# Interface edits in a minibinder against a bacterial zinc ABC transporter substrate-binding protein

The binder covered a mostly helical surface of a bacterial zinc ABC transporter substrate-binding protein, where aromatic and aliphatic side chains lay alongside lysine and arginine. All structures and binding effects here were computed predictions, plausible but unmeasured.

Target sequence: MIIARNIAAGLKRVDPSNASTYDARYLDYARRLKAAVEKWVKEMAPLRGMKVVTYHKSWPYFARRFGLVVVENVEPRPGIPPSAAHTSRVIQEIKAQKVKVLVMEPYFSRDVPDAIARETGVKVVVMSPSTGGLPGVDSYIAMFDKNIQLLLQAAR

Starting binder, 90 residues: MSLDEAEKELEKKFLRVVKNSENAEEEKKIVKKGLRGIFKIQKKAEKKGFEDKSVEEIKKEKMKQMKKYGANKYPKVKLLLEAAIEGLLL

Modelled complex:
Amino acid sequence: MIIARNIAAGLKRVDPSNASTYDARYLDYARRLKAAVEKWVKEMAPLRGMKVVTYHKSWPYFARRFGLVVVENVEPRPGIPPSAAHTSRVIQEIKAQKVKVLVMEPYFSRDVPDAIARETGVKVVVMSPSTGGLPGVDSYIAMFDKNIQLLLQAAR
Amino acid sequence: MSLDEAEKELEKKFLRVVKNSENAEEEKKIVKKGLRGIFKIQKKAEKKGFEDKSVEEIKKEKMKQMKKYGANKYPKVKLLLEAAIEGLLL
Repeated sequence: MIIARNIAAGLKRVDPSNASTYDARYLDYARRLKAAVEKWVKEMAPLRGMKVVTYHKSWPYFARRFGLVVVENVEPRPGIPPSAAHTSRVIQEIKAQKVKVLVMEPYFSRDVPDAIARETGVKVVVMSPSTGGLPGVDSYIAMFDKNIQLLLQAAR
Repeated sequence: MSLDEAEKELEKKFLRVVKNSENAEEEKKIVKKGLRGIFKIQKKAEKKGFEDKSVEEIKKEKMKQMKKYGANKYPKVKLLLEAAIEGLLL
């Protein structure tokens, strides 16, 4: 789900009890979002063009925003475990394209990703796809901050 | 959430932010036109799978659109539309 969801979701939980309070909170959110995006773009700039594998097709906008190249998915059909043949193909892609990072969400099994990591040396990065329902701009900024730091650490 | 739904939600919230501004009628007009322009550019880019233009080029087009409608004249409107541009590109 996309960026407009992030802006709308951030204000979904703010109680607009009066106009001046709502104005101040919403404008503060806008300022902090802009500043955060500028920071993230700078931090991720060295990783532009980096090839990654993802568990699902869950990160198309994140990948595009920061210039990551998703070369393959571990579980292309959500909820259907990948076949042994598909897993072998993913391993071969990681080796052939020298993929450093495999991205997955926290609520999926690590069994297949960890097996792939043992075969290839790829770093498994667990990235949160949402704030977990927590309100406010701080939750959105913290989510991206954490995910980006994990990627930067894994990519060194 | 579809881009049409997201545009409607942002419009509602942005109009609320500017409704008590000294120049509320003009600010409301610019918010509506600016968001429509920004979302038209986003819809076109998504339909093409982002293959024709970089994120930076898309951002530049959106910024040009909001300037065309006079958004830079009103600090609240400028900030809100810039945040929408950045939020849609994440």

Binder helix 1 lay against the target around Y22, Y26 and L27, and helix 4 followed the target from Y26 to V37. The binder's terminal L90 met a hydrophobic patch at target W40, while binder E46, F50 and V55 covered target Y61, R64 and R65.

Mutant 1. Next to the starting design, the L10M/F50D/L90W mutant was predicted to bind far worse. Binder L10 had touched target I7, F50 had rested on target Y61 and R64, and L90 on target V37, W40 and F144. No reliable pose emerged, so the three edits could not be assessed separately.

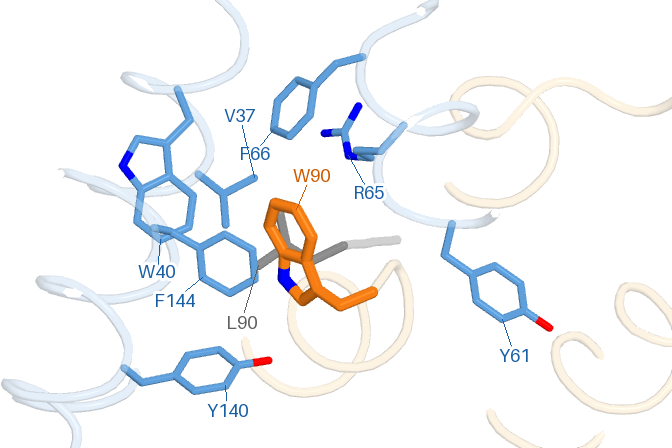
L90W near target V37, W40 and F144, with the old side chain gray, the new one orange and target residues blue. In every panel, a dashed line is a polar contact in that particular model; the text follows the consensus of the predictions, so the two can differ.

Mutant 2. Following E46K and A84I, the binder was expected to bind far more weakly. Binder E46 had hydrogen-bonded to target Y61, whereas lysine found no steady partner, and I84 only grazed target I7. Binder R16 also lost target P16, and V17 lost target L27, suggesting that helix 1 had shifted.

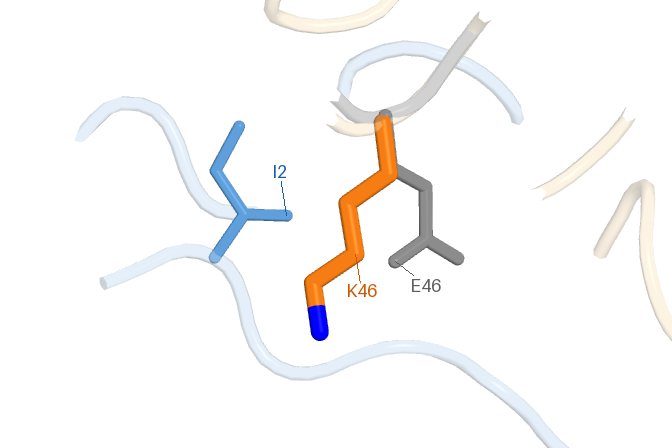
E46K near target I2, with the old binder laid onto the new pose.

Mutant 3. All told, the V17A/F50L mutant bound far more weakly in the model. Binder V17 had nestled among target Y22, D23, Y26 and L27. Alanine probably underfilled that site, and leucine removed the ring beside target Y61, but the mutant could not be placed reliably enough to check either idea.

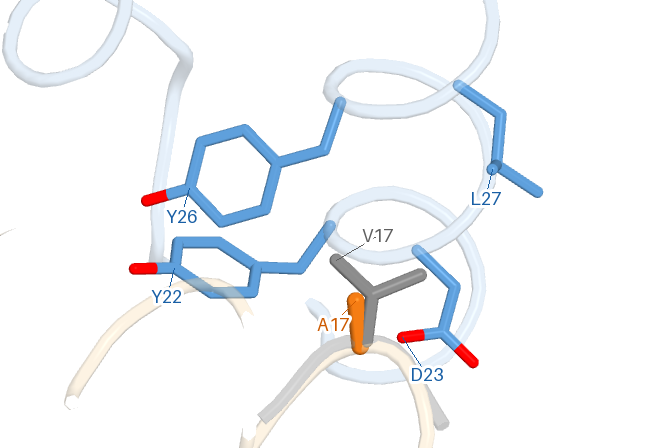
V17A with target Y22, D23, Y26 and L27.

Mutant 4. In the prediction, K13R and E82S rendered the binder far less sticky toward the target. Binder K13 had leaned on target L11 and Y26, and E82 had formed a salt bridge with target K34. Short, neutral serine could not supply that charge pair, although no dependable complex was available to show the consequences.

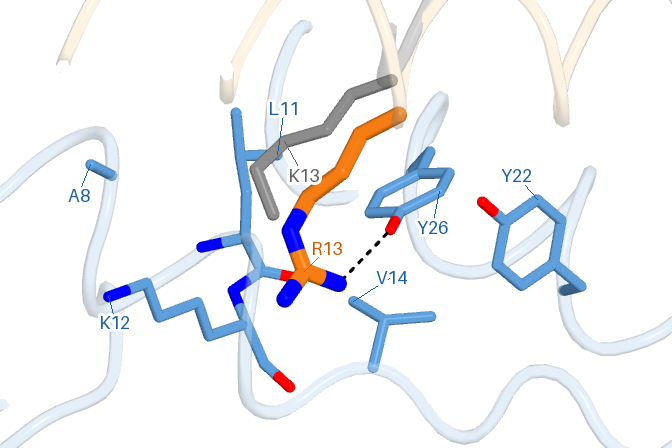
K13R with target L11, K12, Y22 and Y26.

Mutant 5. F50Q with G87L was likely, relative to the running best, highly detrimental to predicted binding. Binder G87 had brushed target I3, A4, I7 and L33, perhaps leaving no room for leucine, while glutamine replaced the ring against target Y61 and R64. The new contacts were unresolved.

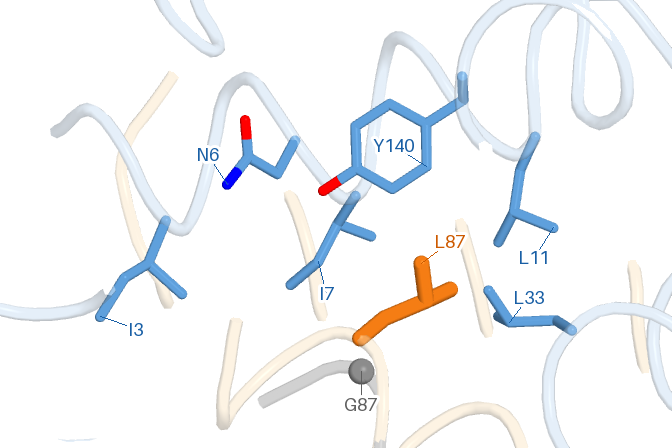
G87L with target I3, I7 and L33.

Mutant 6. Next to the running best, the L10R/K76L mutant was computed to bind far worse. Binder L10 and K76 had contacted target I7 and L27, respectively. A charge beside nonpolar I7 may have been costly, but no trustworthy pose was obtained.

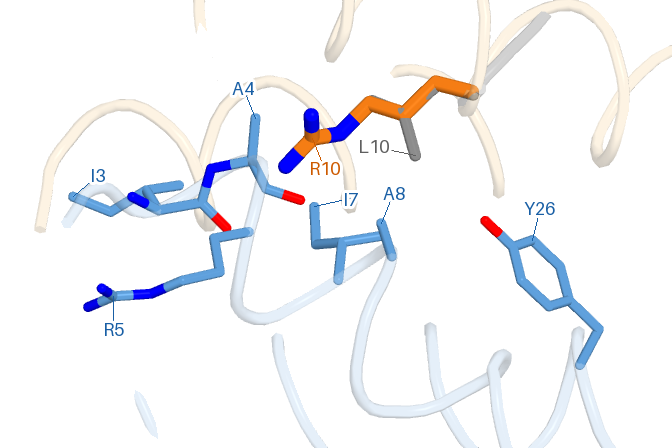
L10R near target I7, A8 and Y26, with the mutant laid onto the earlier pose.

Mutant 7. Following L10F and F50N, the binder was predicted to bind more weakly. Binder F10 met target A8 instead of I7, and N50 only skimmed target R64, giving up the Y61 contact and the backbone hydrogen bond to R64. Binder R16 and V17 also parted from target P16 and Y22, respectively, consistent with a looser fit in both regions.

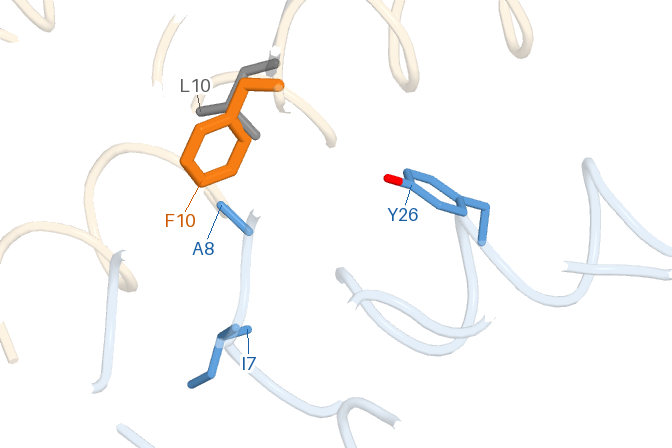
L10F with target I7, A8 and Y26.

Mutant 8. Overall, the F50E/L90V mutant bound far more weakly in the model. It had no well-defined position on the target. Glutamate might have complemented target R64 but offered no ring for Y61, and valine may have been too short to span target V37, W40 and F144 as leucine had.

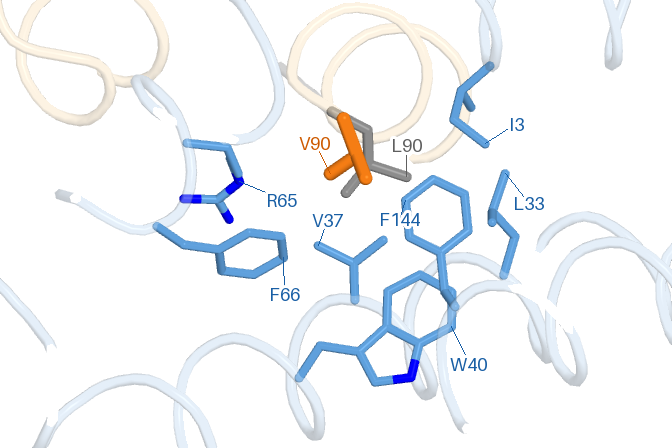
L90V with target V37, W40 and F144.

Mutant 9. As modelled, V17Y, E46L and A83F made the binder far less sticky. Large rings replaced compact side chains facing target Y26 and A30, and leucine could not reproduce the hydrogen bond from binder E46 to target Y61. Crowding was plausible, though the binding geometry remained uncertain.

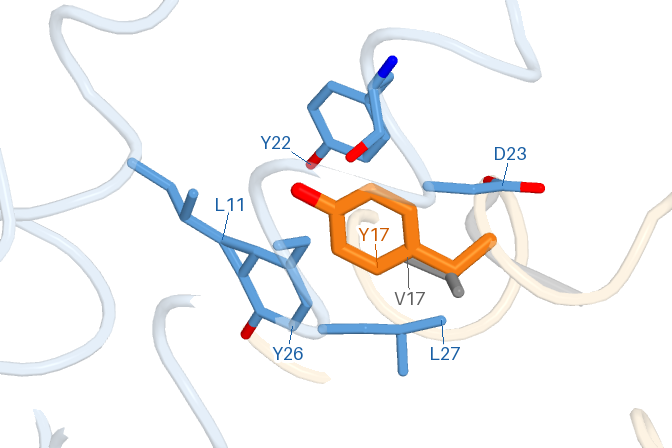
V17Y near target Y22, D23, Y26 and L27, with the mutant laid onto the earlier pose.

Mutant 10. E46Y with G49S was predicted to be strongly detrimental relative to the running best. Binder G49 had made no steady target contact, but glycine may have suited the loop's shape, and tyrosine may have fitted poorly where E46 met target Y61. No credible pose distinguished these possibilities.

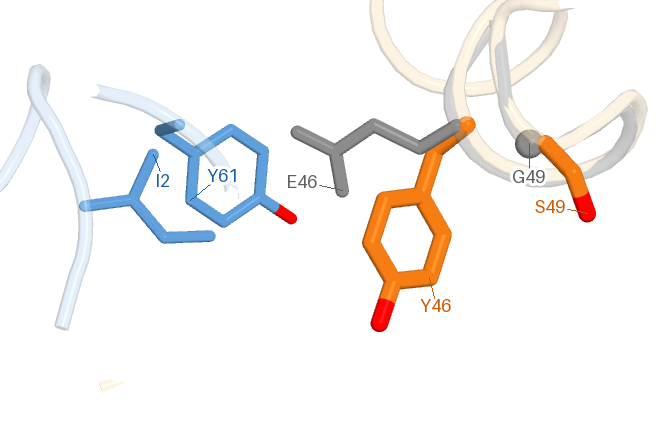
E46Y and G49S near target I2 and Y61, with the mutant laid onto the earlier pose.

Mutant 11. Next to the running best, the K13R/I58E mutant was predicted to bind better, and both edits were carried forward. Binder I58 had lacked a steady target partner, whereas E58 formed a salt bridge with target R64. Binder R13 kept target Y26 and exchanged L11 for K12, while binder M1 gained packing and a backbone hydrogen bond with target R5. The added charge pair plausibly helped. Because K13R was tolerated here, E82S became the likelier cause of the loss in mutant 4.

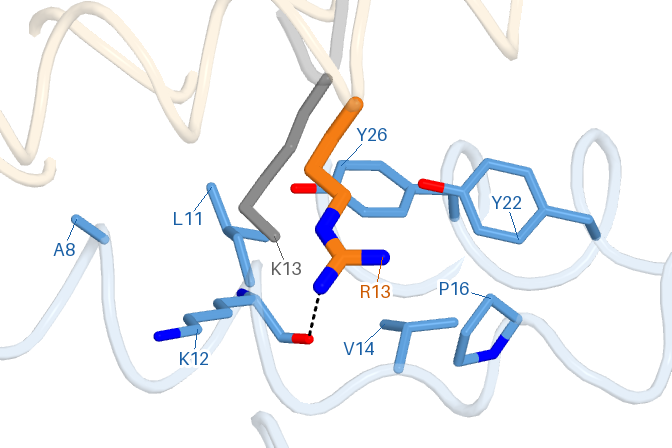
K13R with target L11, K12, Y22 and Y26.

Mutant 12. Following V17K and E58W, the binder was expected to bind far more weakly. Tryptophan removed the charge paired with target R64, and lysine introduced one where valine had lain against target D23, Y26 and L27. Either could have hurt, and the mutant could not be positioned with confidence.

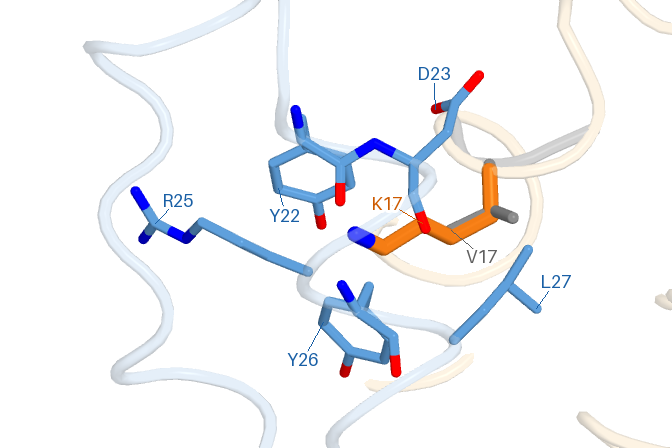
V17K near target D23, Y26 and L27, with the mutant laid onto the earlier pose.

Mutant 13. All told, the A6S/A84L mutant had far weaker computed binding. Neither alanine had steadily touched the target in the running best, and the new pose was unreliable, so contacts did not explain the result. Together with mutant 2, it hinted that binder position 84 had little room for bulk.

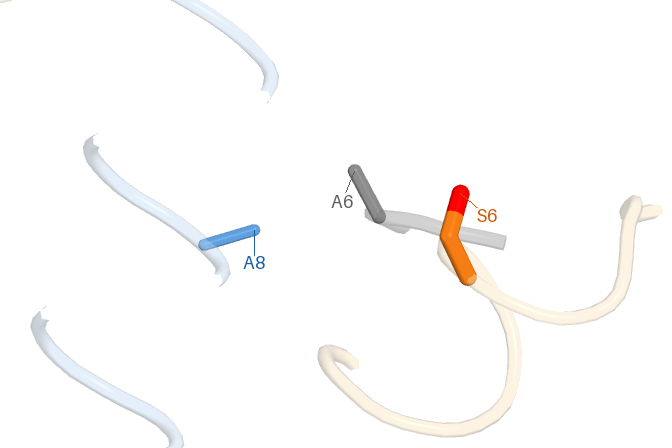
A6S near target A8, with the mutant laid onto the earlier pose.

Mutant 14. In the model, V55A and E56D rendered the binder stickier, and this mutant became the running best. Binder A55 retained valine's contacts with target R64 and R65. Unlike E56, which had no lasting target contact, D56 formed salt bridges with target R48 and R65, and binder E58 now also packed against R64. The shorter side chains may have seated helix 3 better against these arginines, although neither edit was tested alone.

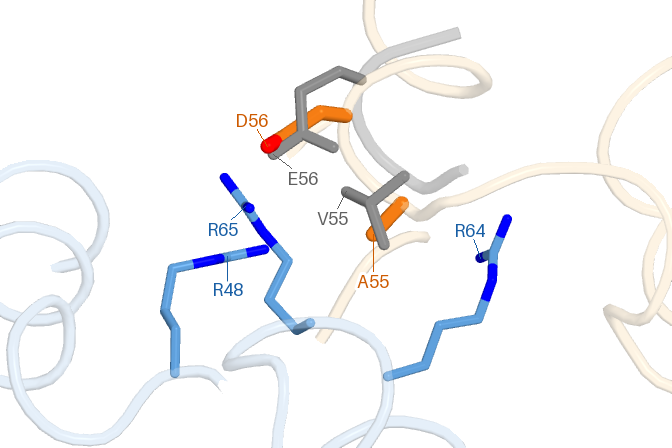
V55A and E56D with target R48, R64 and R65.

Mutant 15. F14L, F50Y and K62M together were likely beneficial for predicted binding, and all three were kept. Binder L14 still touched target Y26, and position 62 remained without a steady target contact. Binder Y50 preserved the ring against target Y61 and R64 and regained a backbone hydrogen bond to R64. Binder R13 recovered target L11 but lost a hydrogen bond to the backbone of target K12. Binder E9 also left K12, and M1 lost its hydrogen bond to target R5. These mixed changes did not single out a cause.

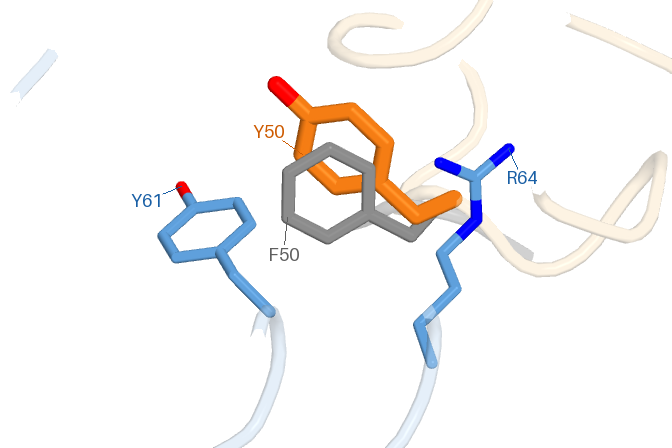
F50Y with target Y61 and R64.

Mutant 16. Next to the running best, the A55V/K76R/L88I mutant was predicted to bind about equally well, and it was not adopted. Binder V55 still met target R64 and R65, and R76 still met target L27. Binder I88 gained a contact with target I7, but D56 lost its salt bridge to target R65, so gain and loss may have cancelled.

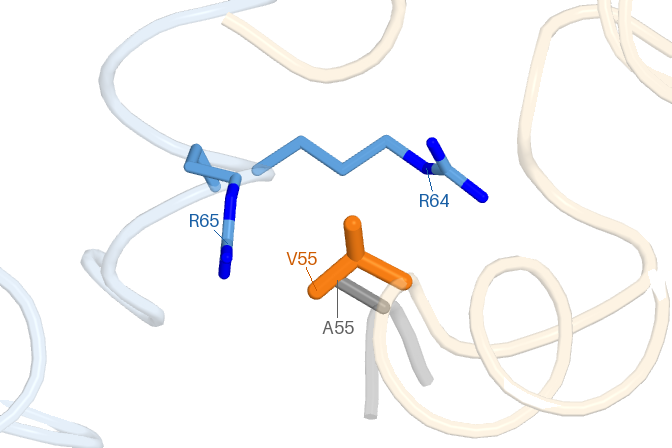
A55V with target R64 and R65.

Mutant 17. Following Y50R and E58R, the binder was predicted to bind more weakly. Binder R50 kept tyrosine's contacts, reached target P60 and hydrogen-bonded to target Y61, which also gained a hydrogen bond from binder E46. However, R58 placed a positive charge beside target R64 where a salt bridge had been. That repulsion probably outweighed the added contacts.

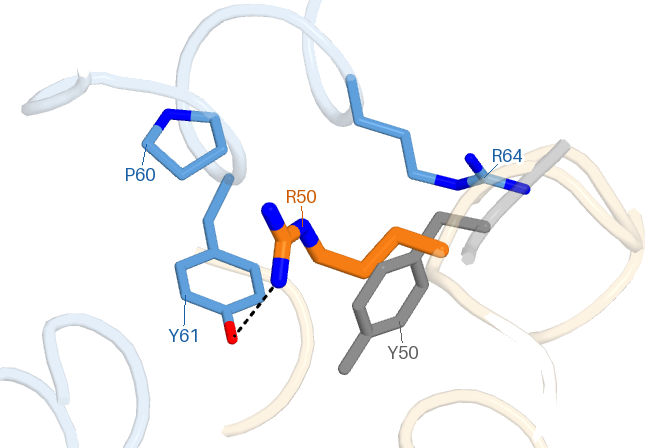
Y50R with target P60, Y61 and R64.

The best design overall was mutant 15, which carried K13R, F14L, F50Y, V55A, E56D, I58E and K62M. It was predicted to bind far better than the start, with a confidently modelled interface.

Final binder: MSLDEAEKELEKRLLRVVKNSENAEEEKKIVKKGLRGIFKIQKKAEKKGYEDKSADEEKKEMMKQMKKYGANKYPKVKLLLEAAIEGLLL

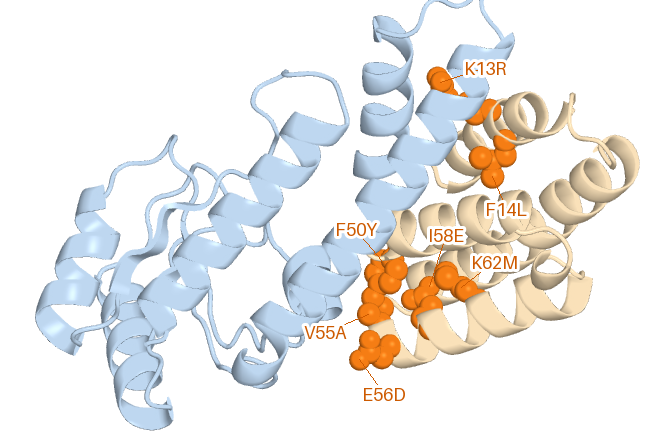
The final complex, with the target pale blue, the binder pale orange and side chains differing from the start as orange spheres.

The predictions favored acidic binder residues opposite the target's basic ones: D56 at R48 and R65, E58 at R64, E82 at K34, and E86 at R65. They also favored an aromatic ring at binder position 50 against target Y61 and R64, with a small nonpolar residue at 55. Hydrophobic contact came from binder L14, V17 and L80 around target Y26, L79 and A83 at target A30, and L90 at target V37, W40, Y140 and F144. A long basic side chain at binder position 13 suited target L11 and Y26.

The predictions disfavored mutants with a positive charge at binder position 58, added bulk at 83, 84 or 87, or replacements for L10, V17, E46, E82 or L90. Because every mutant combined edits, these preferences remained inferences. Taken together, they favored preserving the close hydrophobic fit while adding negative charge opposite the target's arginines.